Designing a nanobody against a Bacillaceae thioredoxin family protein

The target is a thioredoxin family protein from Bacillaceae: MEPLLVHSLDELETFLASHETKAIYISQENCSVCHALWPQVHPLFEQASIPLAKVDATQVKEIAGKFLVFTVPTIIVLKGDREEIRESRFIQVAKLAEDLRRLSK

The starting nanobody, numbered sequentially along its chain: QVQLQESGGGLVQAGGSLRLTCALSERNFNNYVMGWFRQPPGKEREFVASLDLRDDIPHYTDSVKGRFTISRDNAENTLYLQMNSLKTEDTAVYYCAALRITGDRRRATKGYWGQGTQVTVSS

Structure prediction before any mutation:
Amino acid sequence: MEPLLVHSLDELETFLASHETKAIYISQENCSVCHALWPQVHPLFEQASIPLAKVDATQVKEIAGKFLVFTVPTIIVLKGDREEIRESRFIQVAKLAEDLRRLSK
Amino acid sequence: QVQLQESGGGLVQAGGSLRLTCALSERNFNNYVMGWFRQPPGKEREFVASLDLRDDIPHYTDSVKGRFTISRDNAENTLYLQMNSLKTEDTAVYYCAALRITGDRRRATKGYWGQGTQVTVSS
């Protein structure tokens, strides 16, 4: 499942409402770490069949307040309204992959 | 229960300064990322600045870099936002926020907001 590129709060809310288990990857254009990490992360969600939205916090300014995001990159995995996984800054890709497999069970 | 209390808002002329204060009621102050958000009139709440209390690494939104400084006082369990060279577009309600980084997962207490303090910058 290809990631959704989100450009507005309305698109984000539609995405969140459309899926029980879903993830958001919060990034910014001038974040080199975010851009380097993205290709390591998005295939994990595709492999786990977890819908993923990539959100640019500069374009969707509401996201930081909505999800209490202090830094980028931040990855949040939700079931319904509950946060099951939250990772920021020094994201360990192998651990994230393991955690996603546990959620799928 | 974790509580955040902001203070230091007010009315100031453009070019002026204010210092916002946020007191955290939790004894283990160093287990948080804390920061400031603001809600300008008629707009959504937006990120301003944060400080990771584990290593004191700050982050700022671009519009405040060089003008605002985030810092903390461990003895007082207090976060500060020093706002210099204020502009009319800095007018907003400023909210302190905290996110627990470590410890047990506590689904009901994961993130915390203060009640807000008004900052008004007149031309």

All structures and binding outcomes here are computer predictions, not measurements.

Problem: The binder's A97, in CDR3, lies against the target's F70. What does A97Y do?

Solution: The variant is a far poorer predicted binder, with no reliable placement on the target. Alanine offers only a methyl group, and a tyrosine ring probably takes up space that F70 needs. The starting design stays.

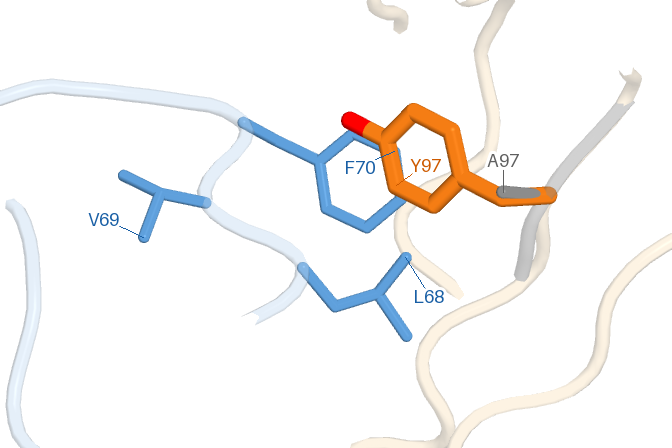
A97Y overlaid on the earlier pose near L68, V69 and F70, with the old side chain gray, the new one orange and target residues blue. Only one of the repeated predictions is pictured each time, with dashes for its possible hydrogen bonds; the text counts only contacts that most of the models share.

Problem: The binder's S50, in CDR2, also touches the target's F70. How does S50L fare?

Solution: The predicted effect is strongly negative, and the binding mode becomes uncertain. Leucine can be a good partner for an aromatic ring, but its branched side chain likely needs more room than serine leaves. The mutation is dropped.

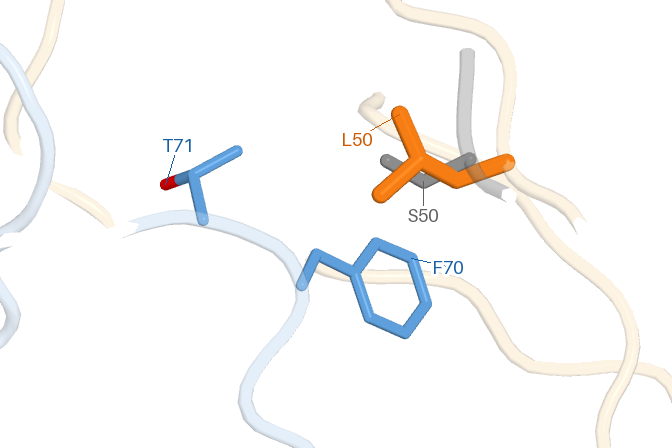
S50L beside the target's F70 and T71.

Problem: L99, in the binder's CDR3, contacts the target's L68, F70 and R86. What follows from L99M?

Solution: This variant is a better predicted binder and becomes the best design so far. M99 keeps the same partners, although the binder's W113 loses contact with the target's G65. The contacts alone do not explain the gain; perhaps the flexible, unbranched methionine settles more easily among these side chains.

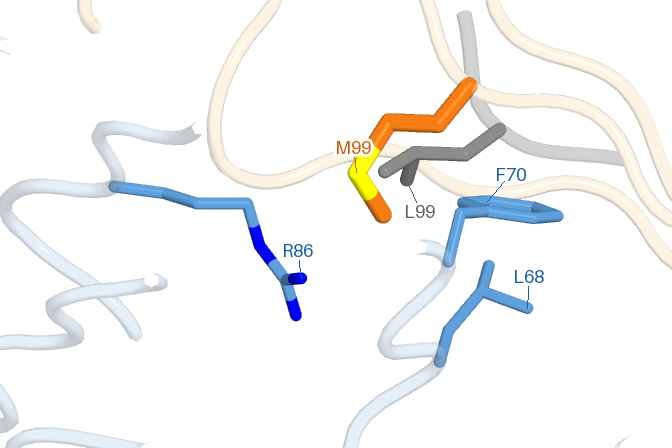
L99M with the target's L68, F70 and R86.

Problem: The binder's M99 now sits against the target's L68, F70 and R86. What happens with M99Y?

Solution: The mutation is computed to be highly unfavorable, leaving no dependable model of the complex. A site that accepts leucine and methionine may be too confined for a broad, rigid ring with a polar tip. M99 is retained.

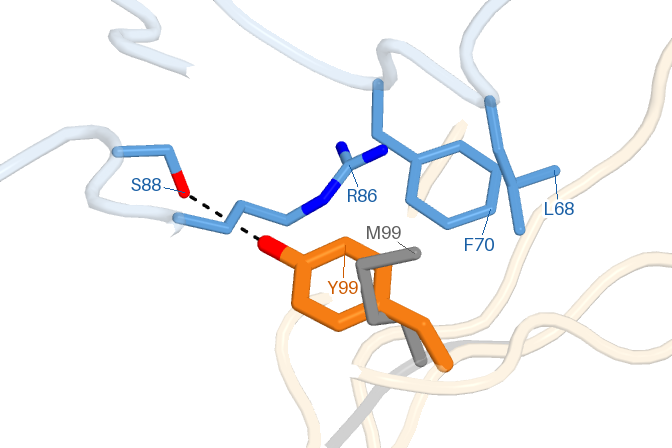
M99Y near the target's L68, F70, R86 and S88.

Problem: T109, in the binder's CDR3, only grazes the target's E83. What is the effect of T109Y?

Solution: Predicted binding is essentially unchanged. Y109 rests against the target's R86, a common pairing of aromatic ring and arginine, but the contact may be too peripheral to matter. A new contact need not bring a gain, and T109 stays.

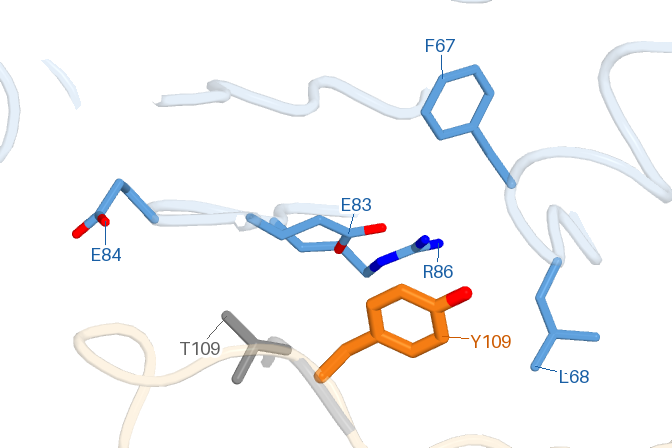
T109Y with the target's F67, L68, E83, E84 and R86.

Problem: In the best design so far, H59 of CDR2 forms a hydrogen bond with the target's T71. How does H59F compare?

Solution: The predicted effect is positive, and F59 is carried forward alongside M99. Phenylalanine cannot make the hydrogen bond, but it lies against T71. Threonine has a methyl group as well as a hydroxyl, so nonpolar contact may be worth more here than a bond that water could also supply.

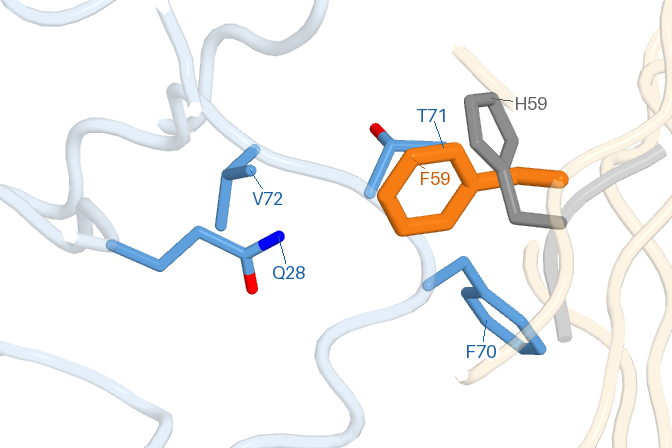
H59F among the target's Q28, F70, T71 and V72.

Problem: The binder's G35, in CDR1, makes only glancing contact with the target's F70. What does G35A do?

Solution: It is expected to hurt a great deal. A35 does meet F70, but the binder's F37 loses the target's L68, and M99 loses the target's R86. Even one added methyl group seems to push F70 enough to disturb the surrounding fit. Glycine is kept.

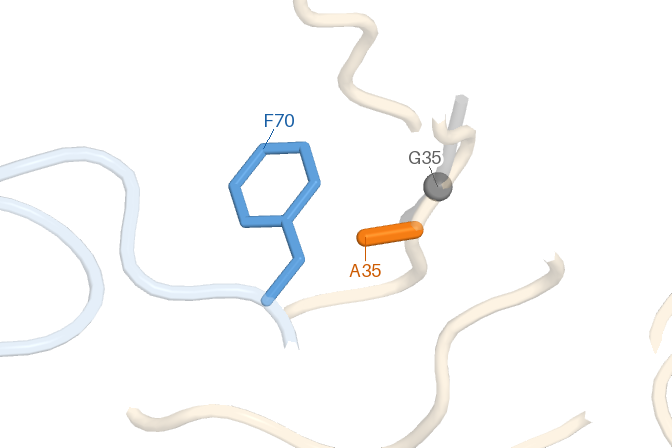
G35A next to the target's F70.

Problem: G103, in the binder's CDR3, has no consistent contact with the target. What about G103A?

Solution: The predicted effect is neutral. A103 makes no lasting contact either, so the methyl group presumably has nothing to grip or obstruct. The mutation is not adopted.

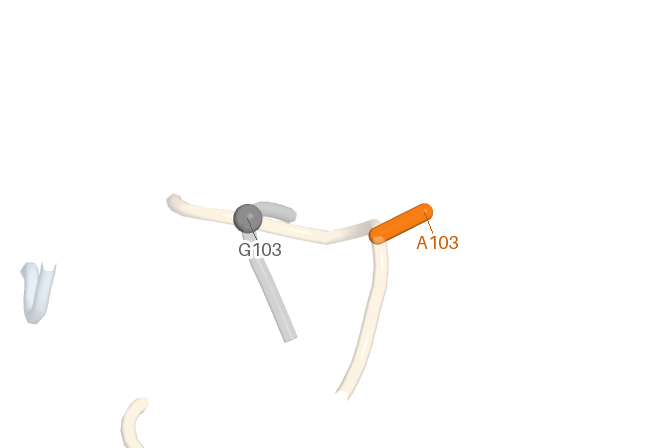
G103A, with the old binder overlaid on the new pose and no target residue close enough to be drawn.

Problem: In the best design so far, the binder's S50 touches the target's F70 and hydrogen-bonds to its backbone. How does S50M fare?

Solution: The variant is a much poorer predicted binder and has no trustworthy docked position. Methionine is more pliable than leucine, yet it too is larger than serine and lacks the hydroxyl. Crowding and the lost hydrogen bond could both contribute. S50 remains.

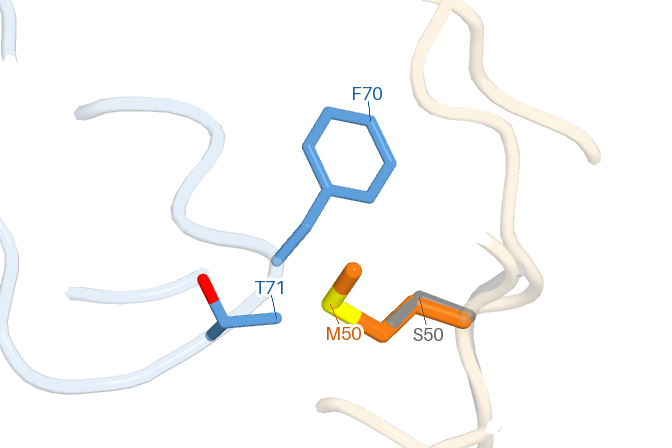
S50M overlaid on the earlier pose beside the target's F70 and T71.

Problem: The binder's D52, in CDR2, lies against the target's R89 and forms a salt bridge with it. What follows from D52M?

Solution: The mutation is computed to be unfavorable and is discarded. M52 still touches R89, but the salt bridge is gone. The binder's R54 no longer sits near the like charge of R89, though that relief is apparently too little: methionine gives up a charge pair without reaching a new partner.

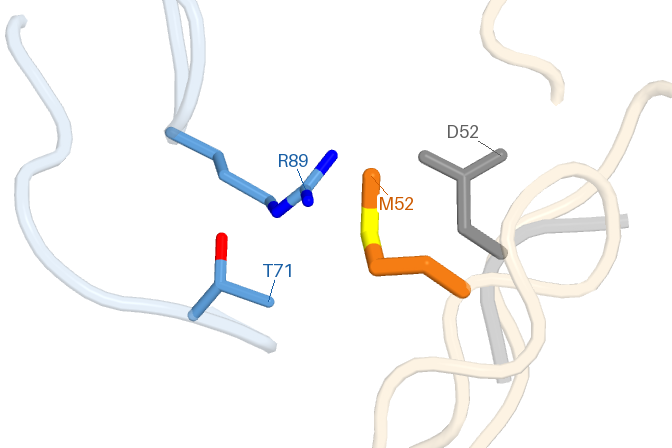
D52M with the target's T71 and R89.

Problem: The binder's G35 still just brushes the target's F70. What happens with G35R?

Solution: The predicted effect is severely negative, and the nanobody can no longer be placed with confidence. Arginine brings bulk and charge to a spot where even alanine is costly, which suggests that F70 needs the space glycine leaves. G35 stays.

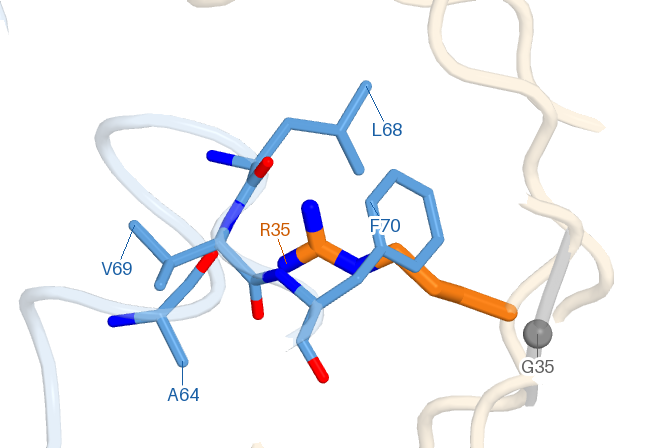
G35R overlaid on the earlier pose near the target's A64, L68, V69 and F70.

Problem: The binder's D52 retains its contact and salt bridge with the target's R89. How does D52Y compare?

Solution: It is expected to help, and the best design so far now carries L99M + H59F + D52Y. Y52 contacts the target's F70 and T71 as well as R89. D52M also removes the salt bridge and the close approach of the binder's R54 to R89, so the difference probably lies in the ring, which covers more of the target and offers arginine an aromatic face.

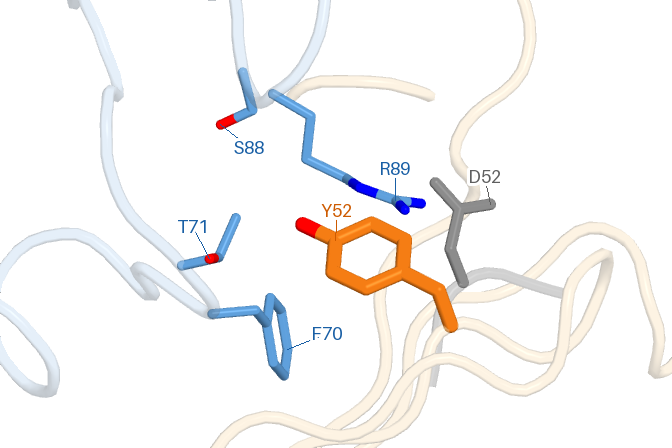
D52Y among the target's F70, T71, S88 and R89.

Problem: The binder's M99 contacts the target's L68, F70 and R86. With F59 and Y52 in place, what does M99L do?

Solution: Restoring leucine gives a poorer predicted binder, so methionine stays. L99 has the same partners, and the contacts again offer no explanation. The preference holds in both backgrounds, consistent with a subtle advantage in methionine's shape or flexibility.

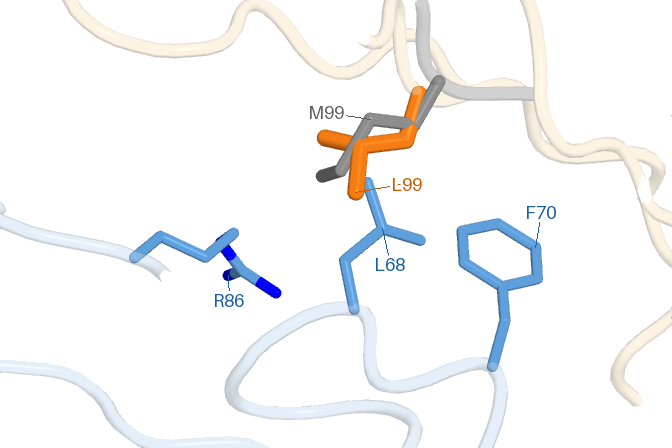
M99L with the target's L68, F70 and R86.

Problem: G111, in the binder's CDR3, is only just in reach of the target's L68. What is the effect of G111A?

Solution: The change is computed to be unfavorable and is set aside. A111 makes fuller contact with L68, which does not account for the loss. The methyl group may crowd that leucine, or the loop may need a backbone shape that glycine adopts more readily.

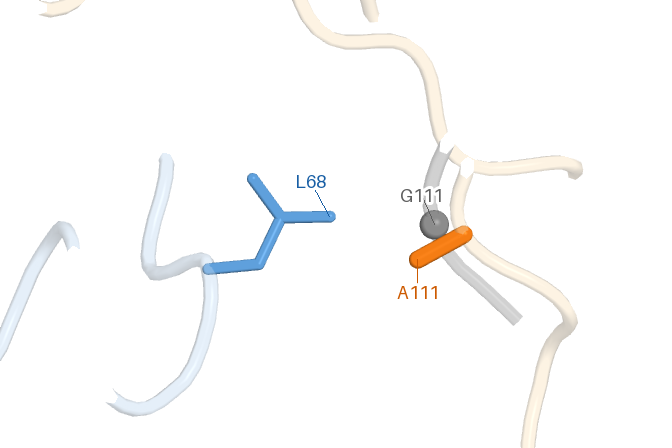
G111A beside the target's L68.

Problem: The binder's S50 holds the target's F70 through close contact and a hydrogen bond to its backbone. How does S50Q fare?

Solution: It is expected to hurt badly, and the modelled complex becomes unreliable. Glutamine can form hydrogen bonds, but its amide sits on a longer side chain. Polarity alone thus seems insufficient, pointing to size as the constraint. Serine is kept.

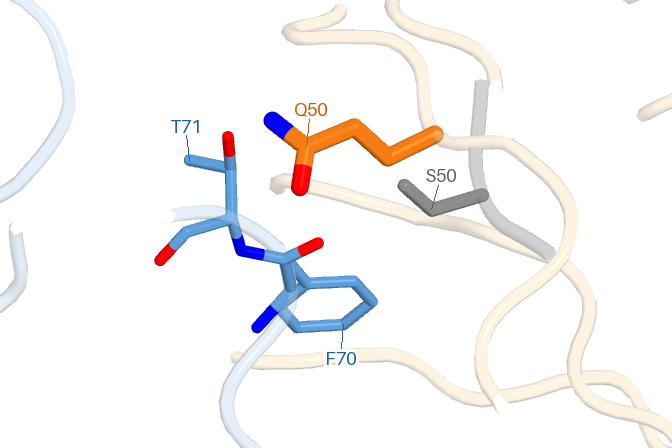
S50Q next to the target's F70 and T71.

Problem: Starting from the same S50, in contact with the target's F70 and bonded to its backbone, what does S50Y do?

Solution: This variant is a far poorer predicted binder, with no convincing pose, and it is dropped. Tyrosine has a hydroxyl, but at the far end of a large ring. Leucine, methionine, glutamine and tyrosine differ in chemistry yet all exceed serine in size, so lack of room is the simplest inference.

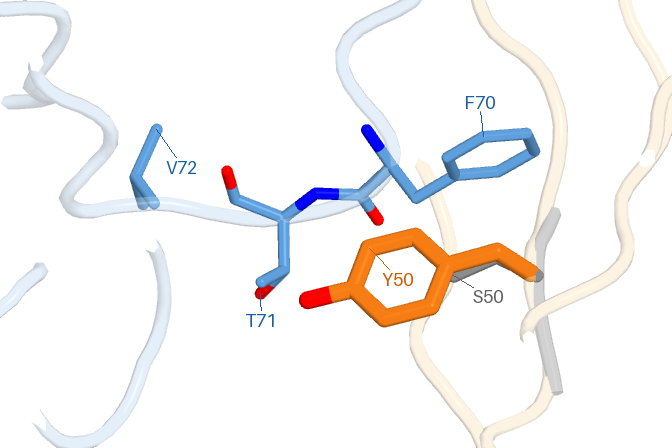
S50Y overlaid on the earlier pose near the target's F70, T71 and V72.

The best design overall is L99M + H59F + D52Y, a far better predicted binder than the start, with a confidently modelled interface: QVQLQESGGGLVQAGGSLRLTCALSERNFNNYVMGWFRQPPGKEREFVASLYLRDDIPFYTDSVKGRFTISRDNAENTLYLQMNSLKTEDTAVYYCAAMRITGDRRRATKGYWGQGTQVTVSS

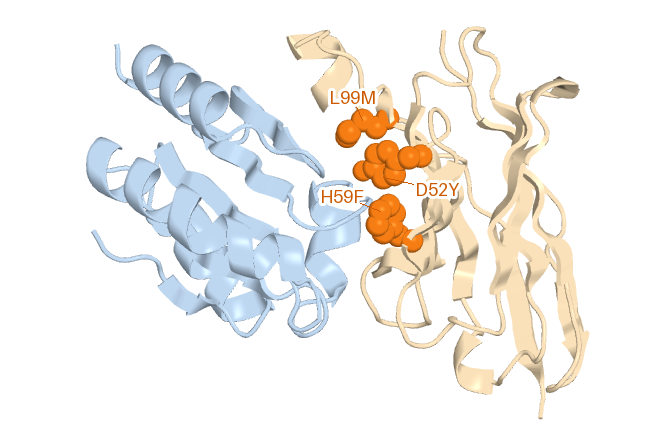
The whole final complex, with the target pale blue, the binder pale orange and the side chains that differ from the start as orange spheres.

What does this target want from a binder? The predictions favor a snug, largely nonpolar seat for its loop residue F70, formed by the binder's V33, F37, F47, S50, Y52, A97 and M99. The target's L68 meets the binder's F37, M99 and W113. On a nearby target helix, A64 and G65 meet the binder's F37, and E62 meets its E44, though these framework residues are untested.

Close to F70, the predictions favor keeping the binder small: glycine at 35, alanine at 97 and serine at 50, with its hydrogen bond to the target's backbone. Position 99 does best with flexible methionine against the target's L68, F70 and R86. Aromatic rings are favored at 59, against T71, and at 52, spanning F70, T71 and R89, while the binder's D55 keeps a salt bridge to R89.

The predictions argue against added bulk at binder positions 35, 50, 97 and 111, against tyrosine at 99, and against giving up the salt bridge at 52 without gaining new contacts. The mutations tried at 103 and 109 offer no computed benefit.